# An antibody Fv against the YeeV-YeeU toxin

The binder covers a helical face of the toxin from the gammaproteobacterial YeeV-YeeU toxin-antitoxin system, along with the loop leading into it and a second patch nearby. The surface mixes hydrophobic side chains with arginines.

Target: MKTLPVLPGQAASSRPSPVEIWQILLSRLLDQHYGLTLNDTPFADERVIEQHIEAGISLCDAVNFLVEKYALVLPTSRDSAPVPALS

Starting Fv, VH then VL: VH: QVQLQESGPGLVKPSETLSLTCTVSGGSISISIWSWIRQPPGKGLEWIGYIIGGVKTLYNPSLRSRVTISVDTSKNQFSLKLSSVTAADTAVYYCARADVSVSPYSDAFDIWGQGTMVTVSS VL: DIQMTQSPSSLSASVGDRVTITCQASQDISNNLNWYQQKPGKAPKLLIYDATSLHTGVPSRFSGSGSGTDFTFTISSLQPEDIATYYCQQSNNLPLTFGLGTKVDIK

The two are predicted to dock like this:
């Protein structure tokens, strides 16, 4: 019995994990609305993303909470204004 | 709320390229998972592929060599191109959305277009 | 690919009857299974996601159970508007795959 090389079962089951999907969507949302990357936020750490998913926190709420916390902690620019909440 | 509408030619000649567009209204194409799914007449559903956040595409391996899914964010549209079609590609084609707010763990398609019939005939 | 075996292929029941449809995956898919209703000439409609979770706006007479490989979809009291074809769909692996459907009719 001889078979041609086949990609690993991982390739055949290459559905992105929940964390990977969140990384892609968060990256788009942060860039589009705030000009930030994942590395500018705690979401650079996959464990932070996992914790939000496990807690049932929505993508939009996770970003809105970050924006609210950042605005409350670092009022360092007179020209900066809080970004409106995402919905 | 969010609505999806397929558009494109209903008749395509064999060996040519099937080209469809899904227009998204009431929501942003950049923040969800957008899929093409087809159903041959009187048969079941076949997943063609999807695009995550307008940037990462994943395709059914059975179609991967012939399929391209793309996004036009300025028009809030995503498109399907299926090359080298045959009679076997005759089906109703649906666009559909999956959103992590429904489930972060699985691709559950909570919003569908009405579907458009595409017939491949000489 | 994960094959989804759906049973029965069709059934007829009376209004008020309990209807049960099964779906079996060719390998363990955890709870990554969704159920859809499709009426003739219409797009599928999501009823149940993640095996047991009722989608917003779906009547409570619809329910799902199971995990791993064996899943059940139940209509507790069949109504005339429930005439449709029902599909299961796994989302554990790519390609995403659907069962062949169960056509439900009223006697």
């Amino acid at each position: 019995m001889k078979t041609l090389p086949v990609l690993p079962g991982q390739a055949a089951s290459s559905r992105p994990s929940p964390v990977e999907i969140w990384q892609i969507l968060l990256s788009r949302l942060l860039d589009q609305h705030y000009g930030l990357t994942l590395n500018d936020t705690p979401f650079a750490d996959e464990r932070v993303i996992e914790q939000h998913i496990e807690a049932g926190i929505s993508l939009c709420d996770a970003v809105n909470f970050l924006v609210e916390k950042y605005a409350l902690v670092l009022p360092t620019s007179r020209d900066s204004a809080p970004v409106p909440a995402l919905s | 709320q969010v609505q999806l509408q397929e558009s494109g030619p209903g008749l395509v000649k064999p060996s040519e390229t099937l080209s469809l567009t899904c227009t998204v209204s009431g929501g942003s194409i950049s923040i969800s998972i957008w899929s093409w799914i087809r159903q041959p007449p009187g048969k079941g559903l076949e997943w063609i592929g999807y695009i995550i956040g307008g940037v990462k595409t994943l395709y059914n391996p059975s179609l991967r060599s012939r399929v391209t899914i793309s996004v036009d964010t300025s028009k809030n549209q995503f498109s399907l191109k299926l090359s080298s079609v045959t009679a076997a590609d005759t089906a109703v084609y649906y666009c559909a959305r999956a959103d992590v707010s429904v489930s972060p763990y699985s691709d559950a398609f909570d919003i569908w277009g009405q579907g458009t019939m595409v017939t491949v005939s000489s | 690919d994960i094959q989804m075996t759906q049973s029965p292929s069709s059934l007829s029941a009376s209004v008020g009857d309990r209807v049960t449809i099964t779906c079996q995956a060719s390998q363990d898919i955890s709870n990554n299974l969704n159920w859809y209703q499709q009426k003739p000439g219409k797009a599928p409609k999501l009823l149940i996601y993640d095996a047991t979770s009722l989608h917003t706006g779906v009547p409570s007479r619809f329910s799902g159970s199971g995990s791993g490989t064996d899943f059940t979809f139940t209509i507790s009291s069949l109504q005339p508007e429930d005439i449709a074809t029902y599909y299961c769909q796994q989302s554990n692996n790519l390609p995403l795959t659907f069962g062949l459907g169960t056509k439900v009719d009223i006697k």

Every structure and outcome here is a computational prediction, not a laboratory measurement. Numbering runs sequentially along each chain rather than by an antibody scheme. Binder residues are marked VH or VL, and unmarked residues belong to the target.

At the start, CDR-H1 and CDR-H2 lie along the helix bearing Ile21, Ile24, Leu25, Arg28 and Leu29. CDR-H3 and CDR-L3 meet Arg15, and CDR-H3 also reaches Pro18 and Ile53.

## CDR-H1, CDR-H3 and the helical face

As a result of changing VH Ser30 to Trp and VH Ser32 to Met, predicted affinity decreases sharply. VH Ser30 originally hydrogen-bonds to Arg28, while VH Ser32 grazes Leu25. The mutant has no reliable pose, so crowding against the helix is only a plausible explanation.

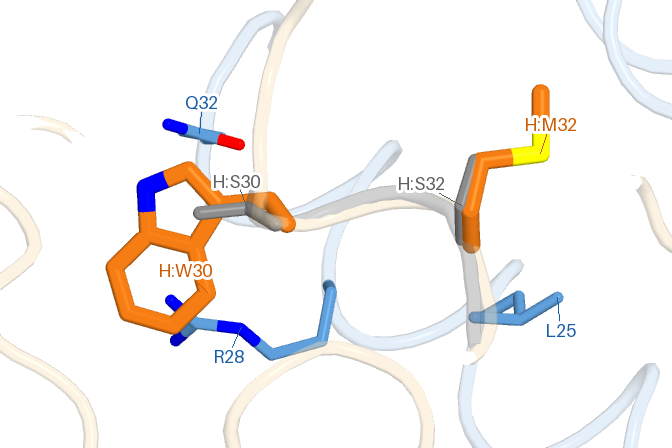
VH Ser30 to Trp and VH Ser32 to Met, overlaid on the earlier pose near Leu25, Arg28 and Gln32, with old side chains gray, new ones orange and target residues blue. Dashes in these pictures mark polar contacts in a single prediction; the description keeps to bonds found in a majority of the models.

Think of VH Ser101 to Asp with VH Ser106 to Gly as a predicted upgrade to binding. VH Ser101 has no lasting contact, but the aspartate rests on Ser58 and hydrogen-bonds to the Leu59 backbone. Carboxylates are good partners for backbone NH groups, which may explain the gain, though the glycine, which gives up a faint Arg15 contact, could also contribute. Both changes are kept.

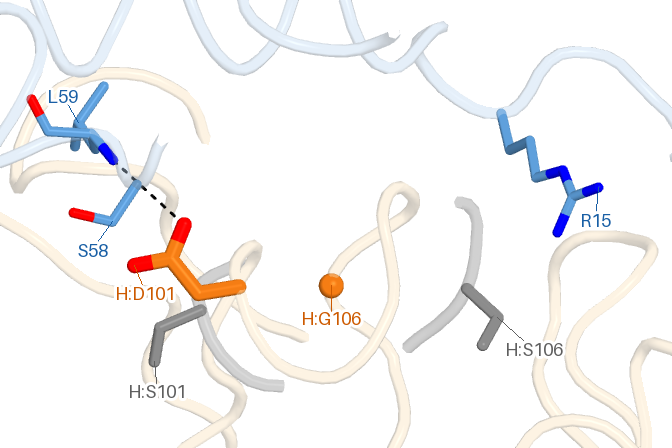
VH Ser101 to Asp and VH Ser106 to Gly, with Arg15, Ser58 and Leu59.

Changing VH Val100 to Met and VH Tyr105 to Ala likely makes a looser binder than the best design so far. Valine lies against Ile21 and Leu25, whereas methionine meets Pro18, Ile21 and Trp22. Alanine retains little of the tyrosine's packing on Arg15 and Pro18. VH Asp101 also loses its bond to Leu59, suggesting that the loop sits less well.

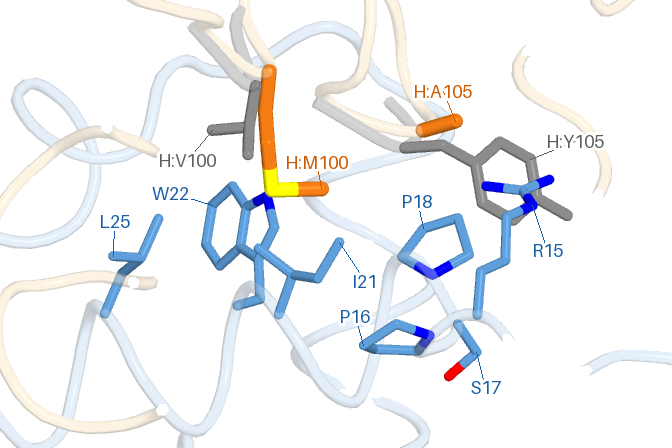
VH Val100 to Met and VH Tyr105 to Ala, with Arg15, Pro18, Ile21, Trp22 and Leu25.

Engineered into the best design so far, VH Leu58 to Glu and VH Tyr105 to Asn tighten predicted binding. Glutamate touches Pro16 as leucine does. Asparagine gives up Pro18 but stays against Arg15, and its backbone now hydrogen-bonds to that arginine. An aromatic ring is apparently dispensable here. Both changes carry forward, although their shares of the gain cannot be separated.

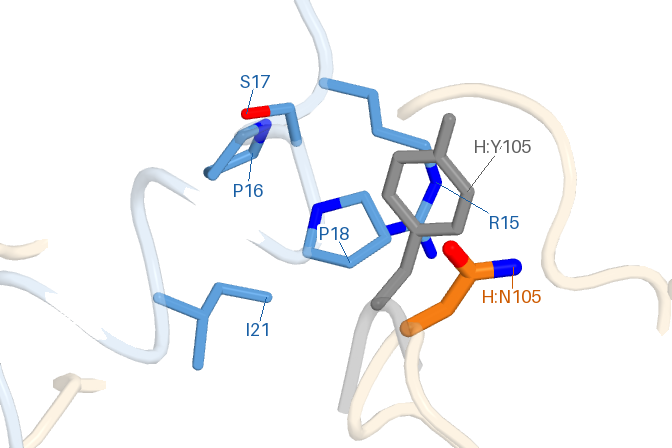
VH Tyr105 to Asn, with Arg15, Pro16, Pro18 and Ile21.

## CDR-H2 and the surrounding loops

With VH Ile31 to Leu and VH Ile52 to Tyr, the modelled hold on the target is much looser. Leucine preserves the Leu29 contact. Tyrosine keeps Ile21, Ile24 and Leu25 but loses Pro16, and the pose shifts. VH Gly53 and VH Val55 leave Arg28, which bonds to VH Thr73 instead, and VH Lys56 loses a salt bridge with Glu20. The ring may be too bulky for the isoleucine's place.

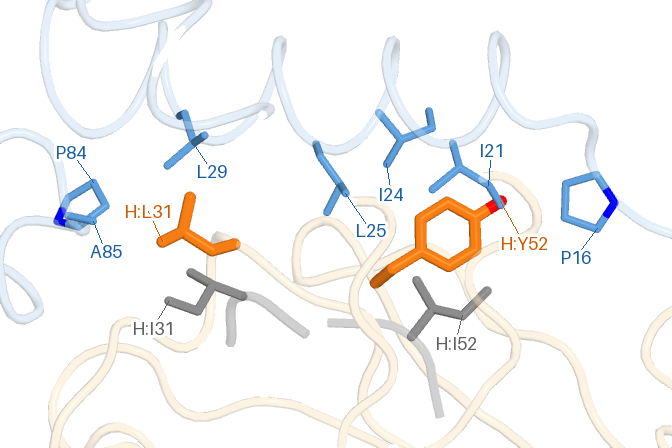
VH Ile31 to Leu and VH Ile52 to Tyr, with Pro16, Ile21, Ile24, Leu25 and Leu29.

As a result of VH Ser28 to Phe and VL Asn93 to Thr, computed affinity decreases. The serine skims Gln32, while phenylalanine reaches His33. Threonine, like asparagine, only brushes Arg15. VH Glu58 loses Pro16 and VH Val100 gains Ile21, but these exchanges do not clearly explain the decline.

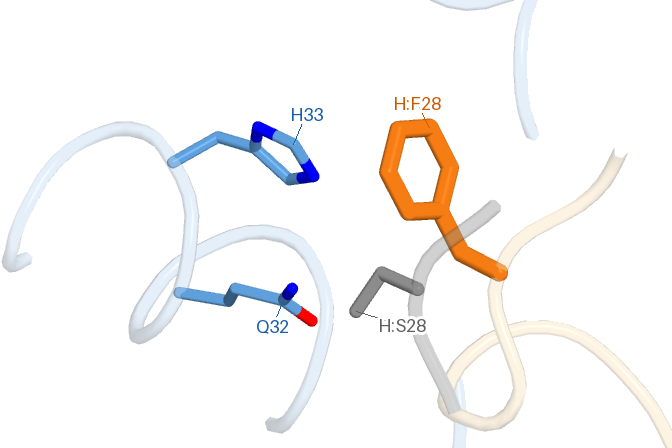
VH Ser28 to Phe, with Gln32 and His33.

Think of VH Ser28 to Gly with VH Asp101 to Thr as a major downgrade to predicted binding. The changes remove a light touch on Gln32 and the carboxylate beside Leu59, and no dependable pose emerges. Glycine may loosen CDR-H1, but this mutant cannot assign the blame.

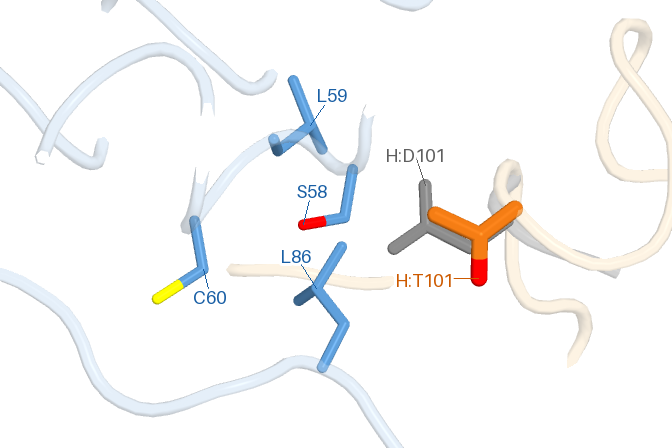
VH Asp101 to Thr, with Ser58, Leu59 and Cys60.

Changing VH Lys56 to Asp and VL Ser91 to Lys likely makes a far looser binder. Aspartate still touches Ile24, but replaces the salt bridge to Glu20 with a like charge. VL Lys91 keeps the backbone bond to Arg15 while bringing positive charge near it. Either repulsion could matter. VH Ile52 also loses Pro16 and Ile21, and new CDR-L3 bonds to Ser13 and Ser14 do not compensate.

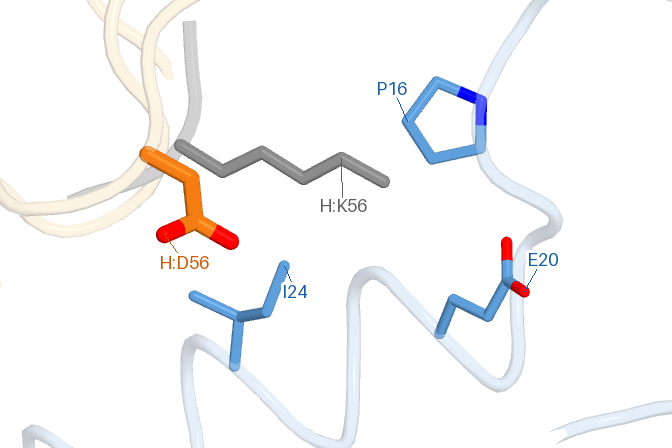
VH Lys56 to Asp, with Pro16, Glu20 and Ile24.

Introducing VH Asp99 to Glu and VH Pro104 to Ser loosens predicted binding. Neither acid at VH 99 makes a steady target contact. The proline nestles against Pro18 and Ile53, whereas serine scarcely reaches Pro18. Losing both nonpolar packing and proline's stiffness is a plausible cost.

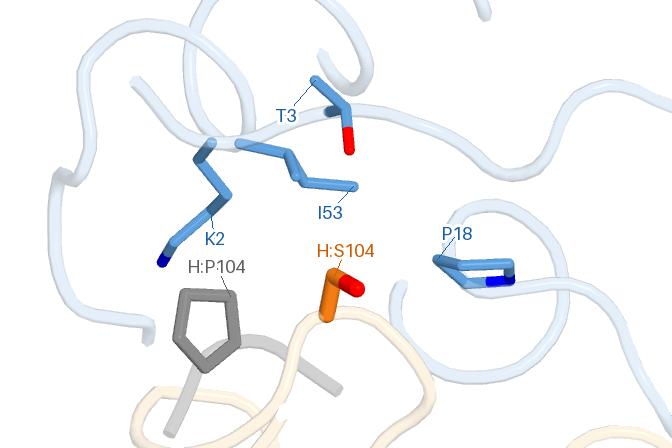
VH Pro104 to Ser, with Pro18 and Ile53.

With VH Gly53 to Trp and VH Lys56 to Glu, the expected hold is far looser. The glycine backbone normally hydrogen-bonds to Arg28, and the lysine meets Glu20 and Ile24. No convincing pose remains. Tryptophan may obstruct the close approach to the helix, while glutamate could repel Glu20.

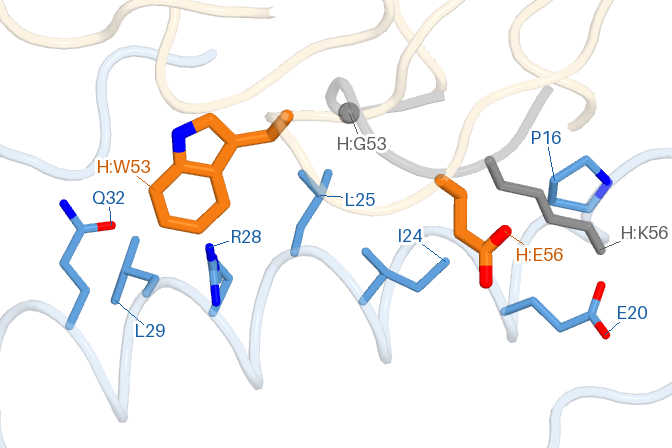
VH Gly53 to Trp and VH Lys56 to Glu, with Glu20, Ile24, Leu25 and Arg28.

## Around Arg15 and Arg28

As a result of VH Gly53 to Val and VL Ser91 to Asp, predicted affinity falls steeply. The original residues use their backbones to bond to Arg28 and Arg15, respectively, and the mutant finds no trustworthy pose. An acid near Arg15 sounds attractive, but both sites may have little room for larger side chains.

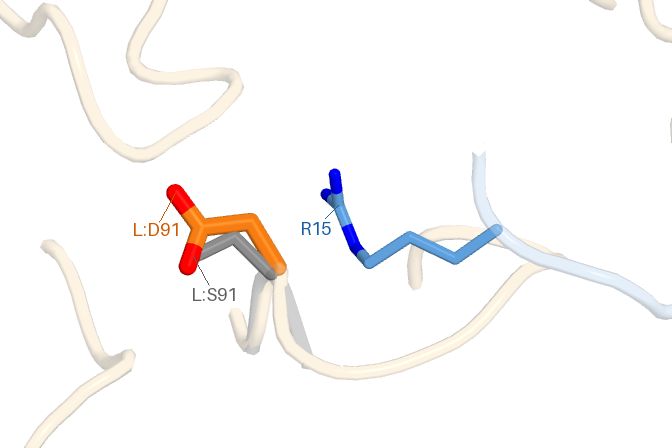
VL Ser91 to Asp, overlaid on the earlier pose beside Arg15.

Think of VH Ala98 to Gly with VL Asn93 to Met as an upgrade to modelled binding. Where asparagine only brushes Arg15, the longer, flexible methionine lies against Ser14. VH 98 has no steady target contact in either form, but VH Val100 gains Ile21, perhaps because CDR-H3 settles differently. Either change could help, and both join the best design so far.

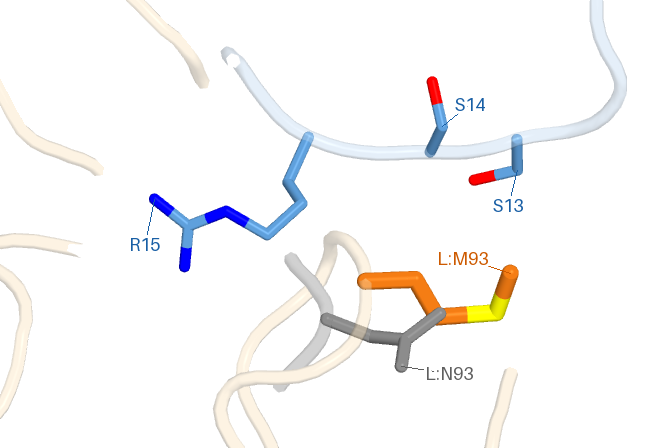
VL Asn93 to Met, with Ser13, Ser14 and Arg15.

Changing VH Ser30 to Ile and VH Asp101 to Thr likely makes the binder neither tighter nor looser. Isoleucine trades hydrogen bonds with Arg28 and Gln32 for packing against both and Leu29. Threonine keeps Ser58 without the Leu59 bond, and VH Val100 moves from Leu25 to Leu59. New packing may offset the lost bonds, so neither original residue appears indispensable. The changes are not kept.

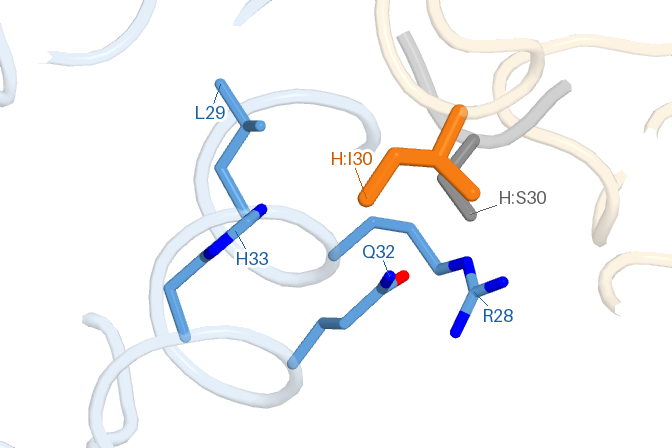
VH Ser30 to Ile, with Arg28, Leu29, Gln32 and His33.

Engineered into the best design so far, VH Ser30 to Ala and VH Ile52 to Tyr greatly loosen predicted binding. Alanine loses the serine's hydrogen bonds and adds little packing. Tyrosine this time keeps Pro16 but loses Leu25, while VH Val55 leaves Arg28 and VH Val100 leaves Ile21 and Trp22. Both mutants with this tyrosine disturb neighboring contacts, which suggests a poor fit.

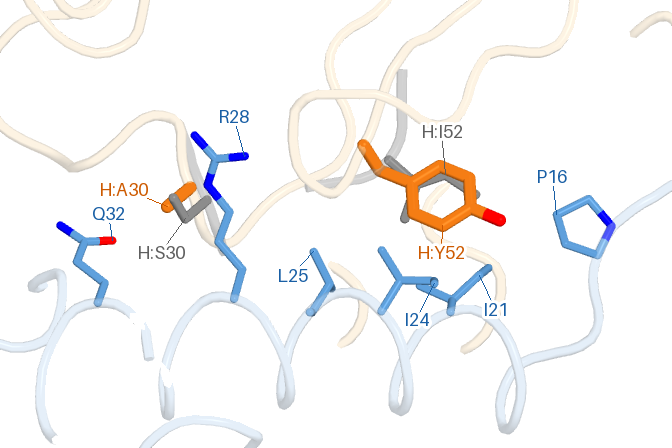
VH Ser30 to Ala and VH Ile52 to Tyr, with the old binder overlaid on the new pose near Pro16, Ile21, Ile24, Leu25 and Arg28.

With VH Gly53 to Gln and VH Asp101 to Ser, the computed hold is much looser. The changes affect the residues bonding to Arg28 and Leu59, and the pose becomes uncertain. The starting design has a pose with serine at VH 101, so suspicion falls mainly on replacing the glycine.

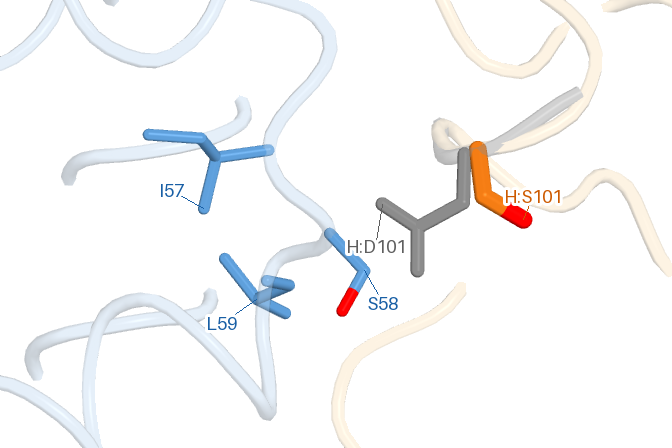
VH Asp101 to Ser, overlaid on the earlier pose near Ile57, Ser58 and Leu59.

## The whole interface

The best design overall carries VH Leu58 to Glu, VH Ala98 to Gly, VH Ser101 to Asp, VH Tyr105 to Asn, VH Ser106 to Gly and VL Asn93 to Met. Its interface is confidently modelled, and it is predicted to bind far better than the start.

Final Fv: VH: QVQLQESGPGLVKPSETLSLTCTVSGGSISISIWSWIRQPPGKGLEWIGYIIGGVKTEYNPSLRSRVTISVDTSKNQFSLKLSSVTAADTAVYYCARGDVDVSPNGDAFDIWGQGTMVTVSS VL: DIQMTQSPSSLSASVGDRVTITCQASQDISNNLNWYQQKPGKAPKLLIYDATSLHTGVPSRFSGSGSGTDFTFTISSLQPEDIATYYCQQSNMLPLTFGLGTKVDIK

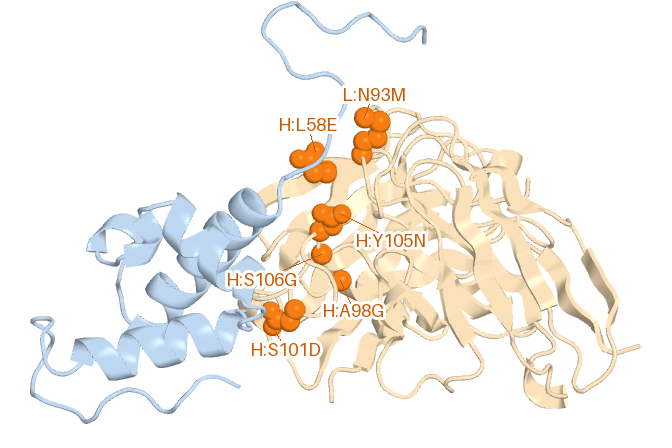
The final complex, with the target pale blue, the binder pale orange and changed side chains as orange spheres.

The predictions favor compact nonpolar side chains along the helix: VH Ile52 against Pro16, Ile21, Ile24 and Leu25, VH Val100 against Ile21, Trp22 and Leu25, and VH Pro104 against Pro18 and Ile53. Arg28 suits glycine at VH 53, with either a hydrogen-bonding serine or a packing isoleucine tolerated at VH 30.

Around Arg15, they favor backbone bonds from VL Ser91 and VH Asn105 and a salt bridge from VH Asp107. At the edges, the preferred design has VL Met93 against Ser14 and VH Asp101 at the Leu59 backbone.

They argue against any side chain at VH 53, tyrosine at VH 52, acids at VH 56 and charge at VL 91. Because every mutant combines changes, these are inferred preferences, best supported where different pairings agree.